User: A loop tryptophan sits among the hydrophobic side chains of this site on the bleomycin resistance protein from Achromobacter. I have a nanobody directed at it, with both chains numbered sequentially.

Target: MNFQITVSSIEPLLDALSEAGWPLYLAPEEKWYRSNAVELGVRQFLVQDPDGYLVRFSAKVGERKCWAAVVDK

Starting nanobody: QVQLAETGGGLVQPGGARTLSCAASESITSFIALGWYRQAPGKPRELVAEIYSIGIAIYGDSLKGRFTISRDNAANTVNLQMNNLAPEDTALYYCNARTYSGGSQSNYWGQGTQVTVSS

Computed backbone of the complex, before any changes:
């Protein structure tokens, strides 16, 4: 089961997780997603909670215009 | 609808300490994040501390070490311990709870509790 938690910045979380010795499931990455006429950029990573469920933390990093927004699938 | 009730505010002397508590109408284990925010008159609301469902906490700039957020599952509260308070800590303190359902987040806010640090 995946949960997503949106934050203003992932850096404080990465720092806190590192200090606690908590390993990441997926290292930080930047992804861009289509949303209407724009793409939304996020920085995100995955960790496992204590029960082994995946939790994604993501922070918005920007918007950019999308040339093909009208014909998206 | 989630209801949140803050307690623990009041007048405190500089250098003093205070614990804020936030009671929730639903189990706090059902939230993805619980936190405290504050707002002084004429200023934007700012993050004080937030604790996530995985158990990791983050703090606003310069507050780590003085402020500590914790959950009390038995009391069903999220608490904020504030130490070494200064006049700049004077603000209305809000409890925040976040849920995740159907691919989106929802935020719930308490009415706030005033903390006033005398100059």
């Amino acid at each position: 089961m995946n949960f997503q938690i949106t934050v203003s910045s992932i850096e404080p979380l990465l720092d806190a997780l590192s200090e606690a010795g908590w390993p990441l499931y997926l290292a930080p990455e930047e992804k861009w997603y289509r949303s209407n006429a724009v793409e939304l950029g996020v920085r995100q990573f995955l960790v496992q909670d204590p029960d082994g469920y995946l939790v994604r933390f993501s922070a918005k990093v920007g918007e950019r215009k999308c040339w093909a927004a009208v014909v998206d699938k | 609808q989630v209801q949140l009730a803050e307690t623990g505010g009041g007048l405190v002397q500089p250098g003093g300490a205070r614990t804020l508590s936030c009671a929730a109408s639903e189990s706090i284990t059902s939230f993805i994040a619980l936190g405290w925010y504050r707002q002084a008159p004429g200023k934007p609301r700012e993050l004080v501390a937030e604790i996530y469902s995985i158990g990791i906490a983050i703090y606003g700039d310069s507050l780590k070490g003085r402020f500590t957020i914790s959950r009390d599952n038995a009391a069903n509260t999220v608490n904020l311990q504030m130490n070494n308070l200064a006049p700049e800590d004077t603000a209305l303190y809000y409890c925040n709870a976040r849920t995740y359902s159907g691919g989106s987040q929802s935020n719930y806010w308490g009415q706030g509790t005033q903390v006033t640090v005398s100059s």

What can you say about mutating it?

Reply: I can compare each candidate with the baseline, the best design so far. All structures and effects are computed, and none is confirmed by experiment.

User: Take Tyr52Lys/Arg98Lys. The binder's Tyr52, in CDR2, rests on the target's Ile5, Val7, Leu13 and Phe57, while Arg98, in CDR3, hydrogen-bonds to the target's Thr6 backbone. Is this a weaker binder?

Reply: Yes, far weaker by prediction, with no reliable pose. Burying a charge among four hydrophobic residues is probably costly, though the two mutations cannot be separated.

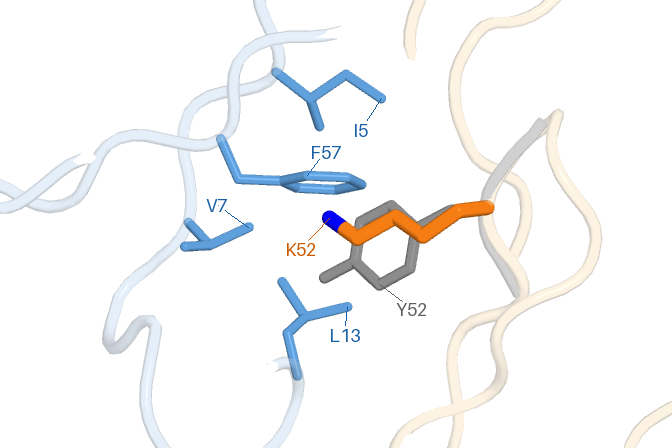
Tyr52Lys laid onto the baseline pose near Ile5, Val7, Leu13 and Phe57, with the old side chain gray, the new one orange and target residues blue. Only one of the repeated predictions is pictured each time, with dashes for its possible hydrogen bonds; the text follows the consensus of the predictions, so the two can differ.

User: In Tyr52Phe/Ile56Arg, the second mutation replaces a CDR2 residue touching the target's Leu17 and Trp22. Tighter or looser?

Reply: Much looser, as modelled, and the binder finds no settled position. Phenylalanine keeps the ring, so I suspect the arginine, a charge on a nonpolar patch, but the missing hydroxyl may matter too.

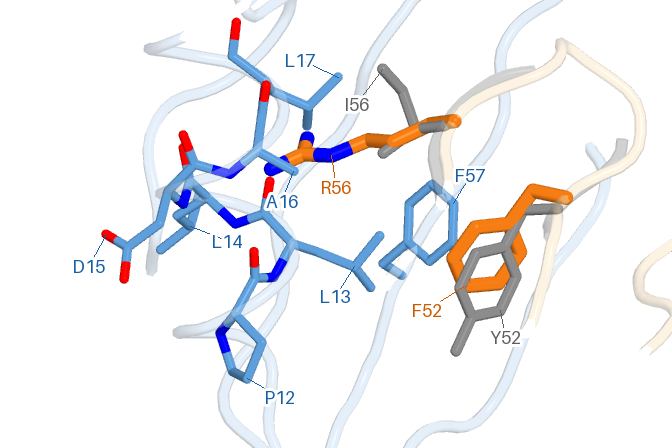
Tyr52Phe/Ile56Arg overlaid on the baseline pose near Leu13, Leu17 and Phe57.

User: Ile32, in CDR1, contacts the target's Ile5, and Tyr100, in CDR3, lies against its Phe3 and Gln4. Which way does binding move with Ile32Leu/Tyr100Ile?

Reply: Upward, in the prediction, so this becomes the baseline. Leu32 still meets Ile5, and Ile100 keeps Phe3 but leaves Gln4. Both may fit this strand better, although the contacts do not explain the gain.

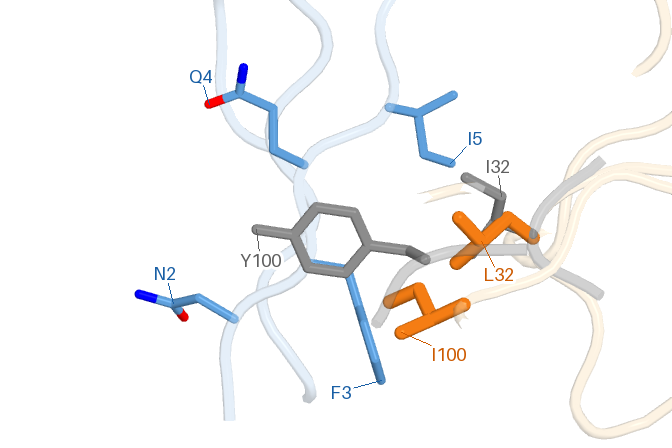
Ile32Leu/Tyr100Ile beside the target's Phe3, Gln4 and Ile5.

User: Does Ile56Pro/Arg98Tyr weaken it? These residues cover the target's Leu17 and Trp22 and bond to its Thr6 backbone, respectively.

Reply: Yes, the predicted loss is large, and no dependable complex emerges. Proline restricts the backbone and could distort CDR2, while the tyrosine may add its own penalty.

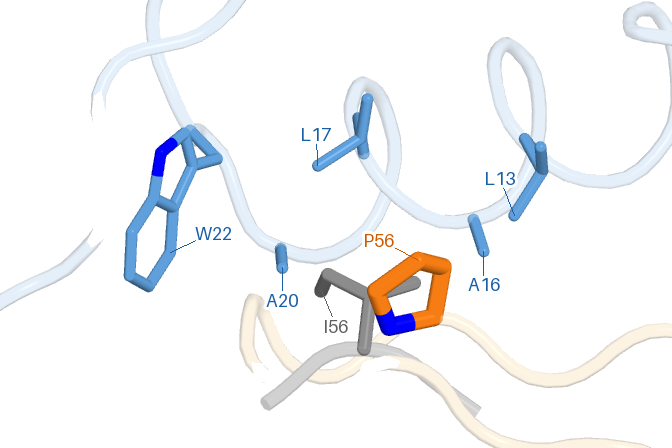
Ile56Pro near the target's Leu13, Leu17 and Trp22.

User: Arg98Glu/Ile100Thr changes the residues contacting the target's Thr6 backbone and Phe3. Does it hold more tightly or more loosely?

Reply: More loosely, the prediction says. Glu98 only grazes Ile5 and Thr6, and Thr100 stays on Phe3. An acid may be unwelcome beside this strand, or threonine may offer the ring too little nonpolar surface.

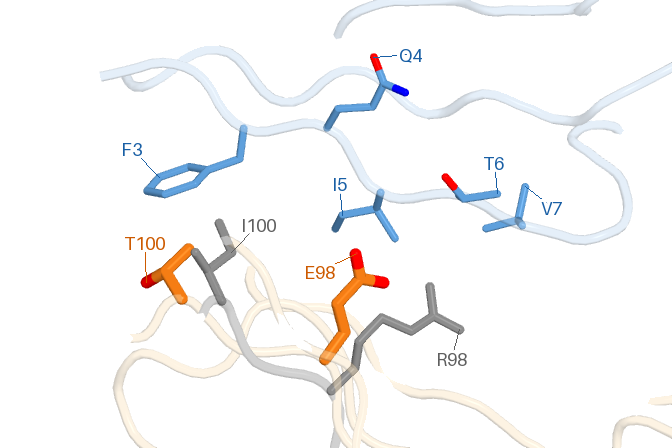
Arg98Glu/Ile100Thr along the target's Phe3 to Val7.

User: Ile54, in CDR2, nestles among the target's Trp22, Asp49, Val55 and Phe57, next to where Ile56 meets Leu17 and Trp22. Where does Ile54Val/Ile56Trp take binding?

Reply: Sharply downward in the computation, leaving the pose uncertain. Valine may underfill one space while tryptophan crowds the next, and either could be responsible.

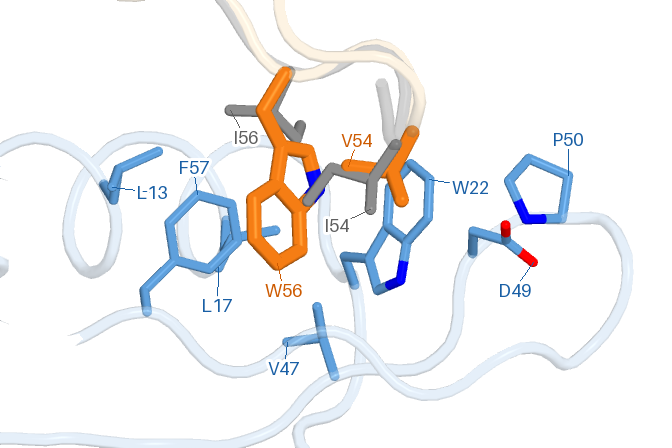
Ile54Val/Ile56Trp placed on the baseline pose around Leu17, Trp22, Asp49 and Phe57.

User: Leu32Met/Ile54Tyr alters the contact with the target's Ile5 and that same pocket by Trp22 and Phe57. Is it weaker?

Reply: Yes, it is expected to be much weaker, with no convincing placement. Tyrosine is plausibly too bulky for the pocket, but this pair leaves methionine's share unknown.

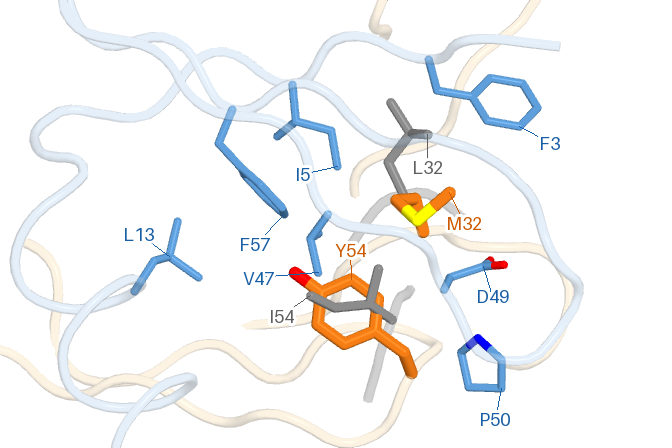
Leu32Met/Ile54Tyr with the target's Phe3, Ile5, Asp49 and Phe57.

User: In the current baseline, CDR3's Gln105 hydrogen-bonds to the target's Gln4 backbone, and Tyr52 still covers Ile5, Val7, Leu13 and Phe57. Is Tyr52Leu/Gln105Asn tighter or looser?

Reply: Far looser by prediction, and the binder's position is unresolved. Both side chains get shorter, so leucine may not span the patch and asparagine may not reach the strand.

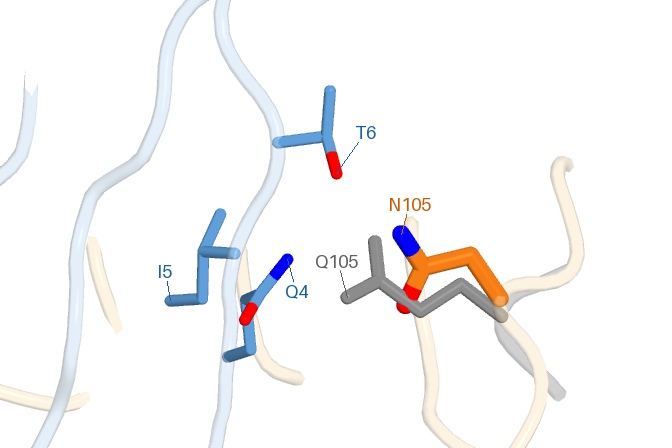
Gln105Asn superimposed on the baseline pose beside Gln4, Ile5 and Thr6.

User: Ser53, in CDR2, only brushes the target's Ile5. Which direction does binding go with Ser53Tyr?

Reply: Upward, as computed, and the mutation joins the baseline. Tyr53 lies against Phe3, Ile5, Asp49 and Val55 and hydrogen-bonds to Asp49, while the binder's Ile54 gives up Val55. The ring seems to fill space that serine leaves empty, and its hydroxyl suits an acidic partner.

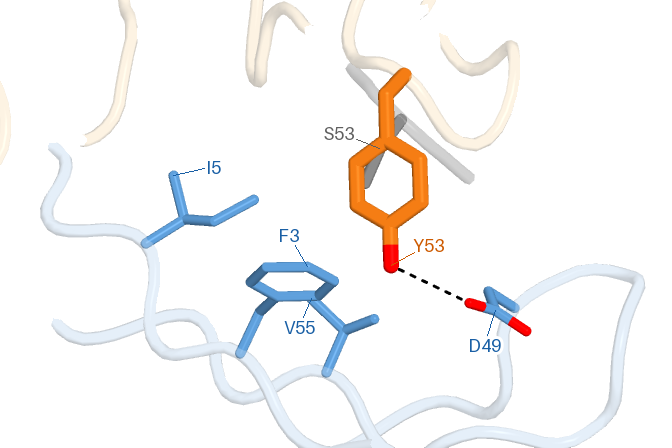
Ser53Tyr among the target's Phe3, Ile5, Asp49 and Val55.

User: Ile54 now touches the target's Trp22, Asp49, Pro50 and Phe57, and Gln105 retains its bond to the Gln4 backbone. Does Ile54Leu/Gln105Ser weaken binding?

Reply: Yes, greatly, according to the prediction. Leu54 keeps Trp22, Asp49 and Phe57 but misses Pro50, Ser105 has no lasting contact, and Tyr53 slips off Ile5. The pocket may be sensitive to side-chain branching, and serine is probably too short to reach the strand.

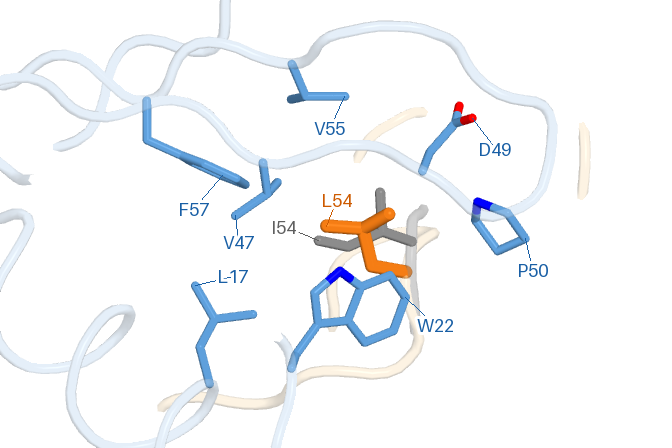
Ile54Leu near the target's Trp22, Asp49, Pro50 and Phe57.

User: Ile54Thr/Ile58Leu changes that pocket residue and the CDR2 residue resting on the target's helical Pro12 and Leu13. More tightly or more loosely?

Reply: Much more loosely in the model, which yields no trustworthy pose. Threonine branches like isoleucine but is smaller and polar, likely a poor match for Trp22 and Phe57. Leucine's effect is not isolated.

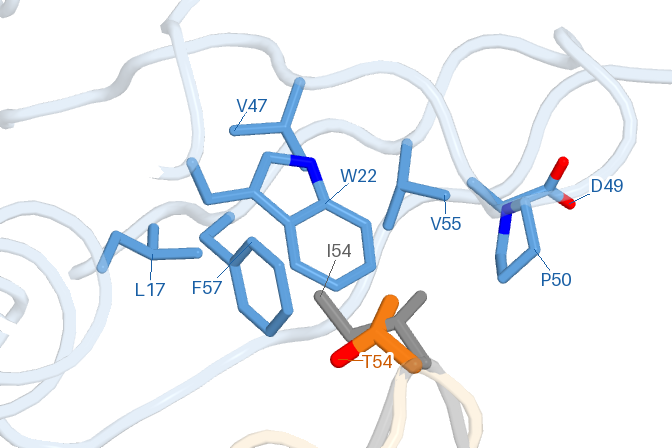
Ile54Thr set on the baseline pose near Trp22, Asp49, Pro50 and Phe57.

User: Arg98 bonds to the target's Thr6 backbone, and its CDR3 neighbour Thr99 has no stable contact. Which way does Arg98Ser/Thr99Ile move binding?

Reply: Predicted binding rises, making this the baseline. Neither new residue holds on to the target. However, Gln105 switches its backbone hydrogen bond from Gln4 to Thr6 and also leans on Thr6, while Leu32 loses a contact with Phe3. The benefit may be indirect, with CDR3 settling differently, and neither mutation can take sole credit.

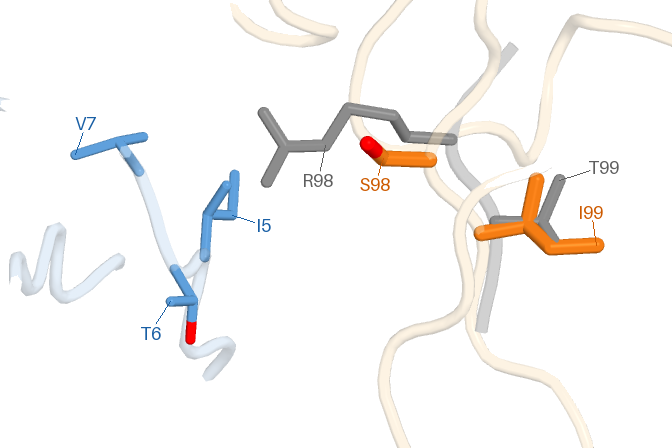
Arg98Ser/Thr99Ile near the target's Ile5, Thr6 and Val7.

User: Tyr53 now sits on the target's Ile5, Asp49 and Val55, hydrogen-bonded to Asp49, and Ile58 rests on Pro12 and Leu13. Is Tyr53Ile/Ile58Arg a weaker binder?

Reply: Yes, far weaker as modelled, without a credible pose. Isoleucine cannot make that hydrogen bond, and arginine brings charge to a nonpolar stretch of helix. Both probably contribute.

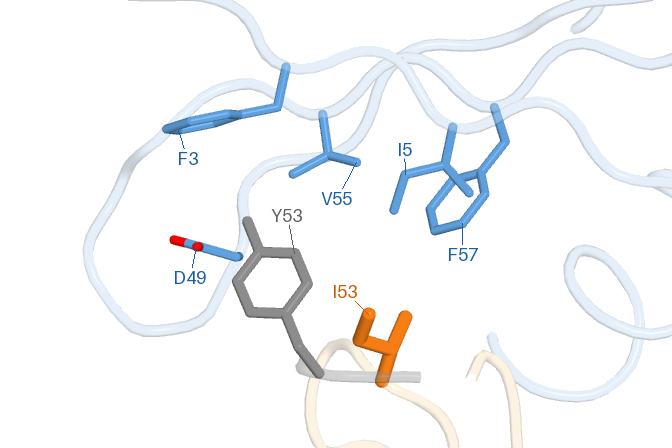
Tyr53Ile beside the target's Ile5, Asp49 and Val55.

User: Tyr52Leu/Ile56Leu replaces the ring over the target's Ile5, Val7, Leu13 and Phe57 and the side chain on its Leu17 and Trp22. Tighter or looser?

Reply: The prediction is far looser. Leu52 retains only Leu13 and Phe57, while Leu56 keeps its partners and adds Ala16. The binder's Leu47 also picks up Pro12, and Gln105 picks up Ile5. These additions apparently cannot replace a ring bridging the target's strands and helix.

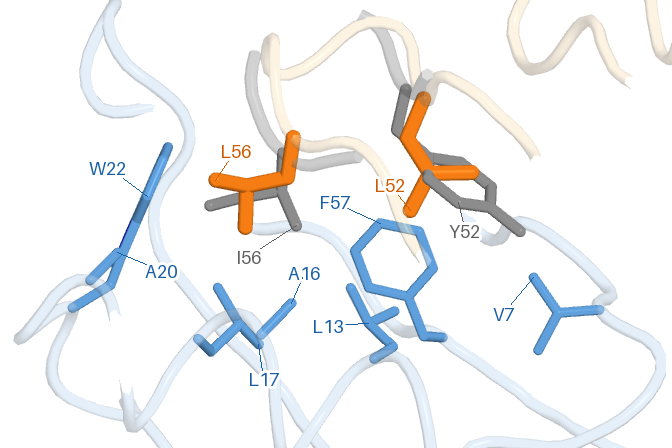
Tyr52Leu/Ile56Leu with the target's Val7, Leu13, Ala16, Leu17, Trp22 and Phe57.

User: What direction does binding take with Ile54Tyr alone, where isoleucine contacts the target's Trp22, Asp49, Pro50 and Phe57?

Reply: Steeply downward, by prediction, with no well-defined complex. This mutation is enough by itself, which supports the inference that the pocket has no room for a tyrosine ring.

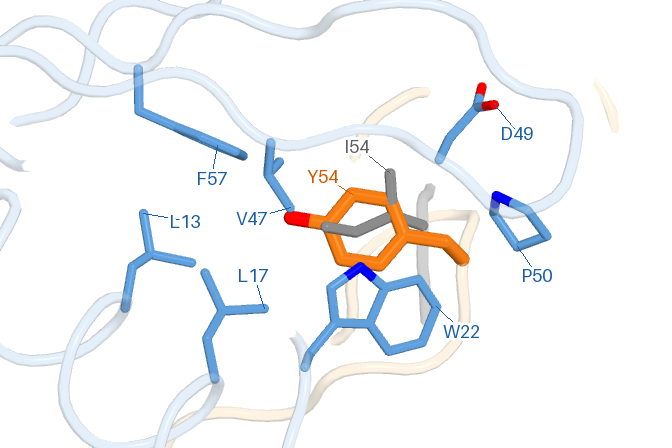
Ile54Tyr near the target's Trp22, Asp49, Pro50 and Phe57.

User: Tyr52Arg/Tyr53Ser changes both tyrosines, one on the target's Ile5, Val7, Leu13 and Phe57, the other on Ile5, Asp49 and Val55. Does that weaken it?

Reply: Yes, computed binding falls a long way, and no firm pose remains. Serine undoes the earlier gain, but designs with Ser53 can still dock, so arginine on the hydrophobic patch is the likelier main cause.

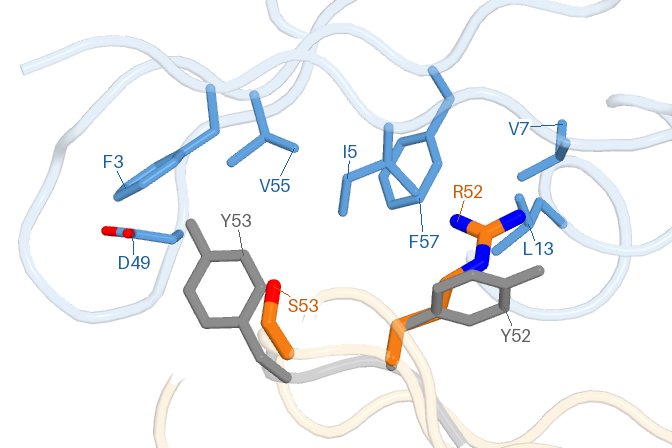
Tyr52Arg/Tyr53Ser laid over the baseline pose near Ile5, Leu13, Asp49, Val55 and Phe57.

User: Which design comes out best overall?

Reply: The one carrying Ile32Leu/Ser53Tyr/Arg98Ser/Thr99Ile/Tyr100Ile. It is predicted to bind far better than the starting nanobody, with a confidently modelled interface.

Final sequence: QVQLAETGGGLVQPGGARTLSCAASESITSFLALGWYRQAPGKPRELVAEIYYIGIAIYGDSLKGRFTISRDNAANTVNLQMNNLAPEDTALYYCNASIISGGSQSNYWGQGTQVTVSS

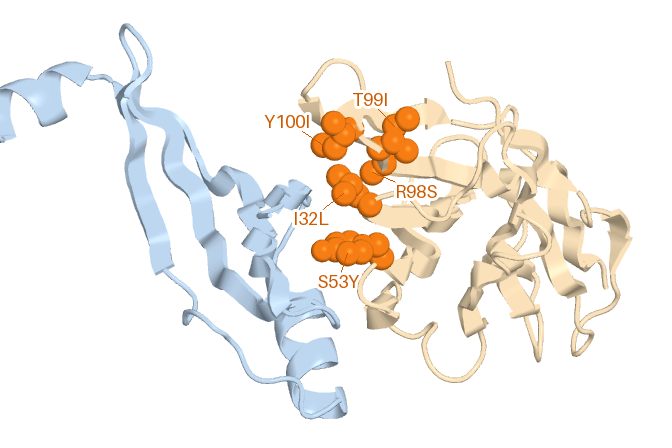
The final complex, with the target pale blue, the binder pale orange and side chains that differ from the start shown as orange spheres.

User: What does this target want from a binder?

Reply: The predictions favor a closely fitted, largely hydrophobic CDR2. The binder's Tyr52 spans the target's Ile5, Val7, Leu13 and Phe57, and Tyr53 covers Ile5 and Val55 while hydrogen-bonding to Asp49. Isoleucines suit the rest: Ile54 in the pocket by Trp22 and Phe57, Ile56 on Leu17 and Trp22, and Ile58 on Pro12 and Leu13.

Around that core, the favored design has Leu32 on the target's Ile5, Gln105 reaching the Thr6 backbone, and an untested framework salt bridge from Lys64 to the target's Glu19. Arg98's hydrogen bond is dispensable, at least with Ser98 and Ile99 together.

The predictions argue against putting charges on the CDR2 face, removing either tyrosine ring, placing tyrosine at position 54 or shortening Gln105. Even conservative swaps at 52, 54, 56 and 58 appear only in candidates that fare much worse, though they come in pairs, so their individual costs remain uncertain.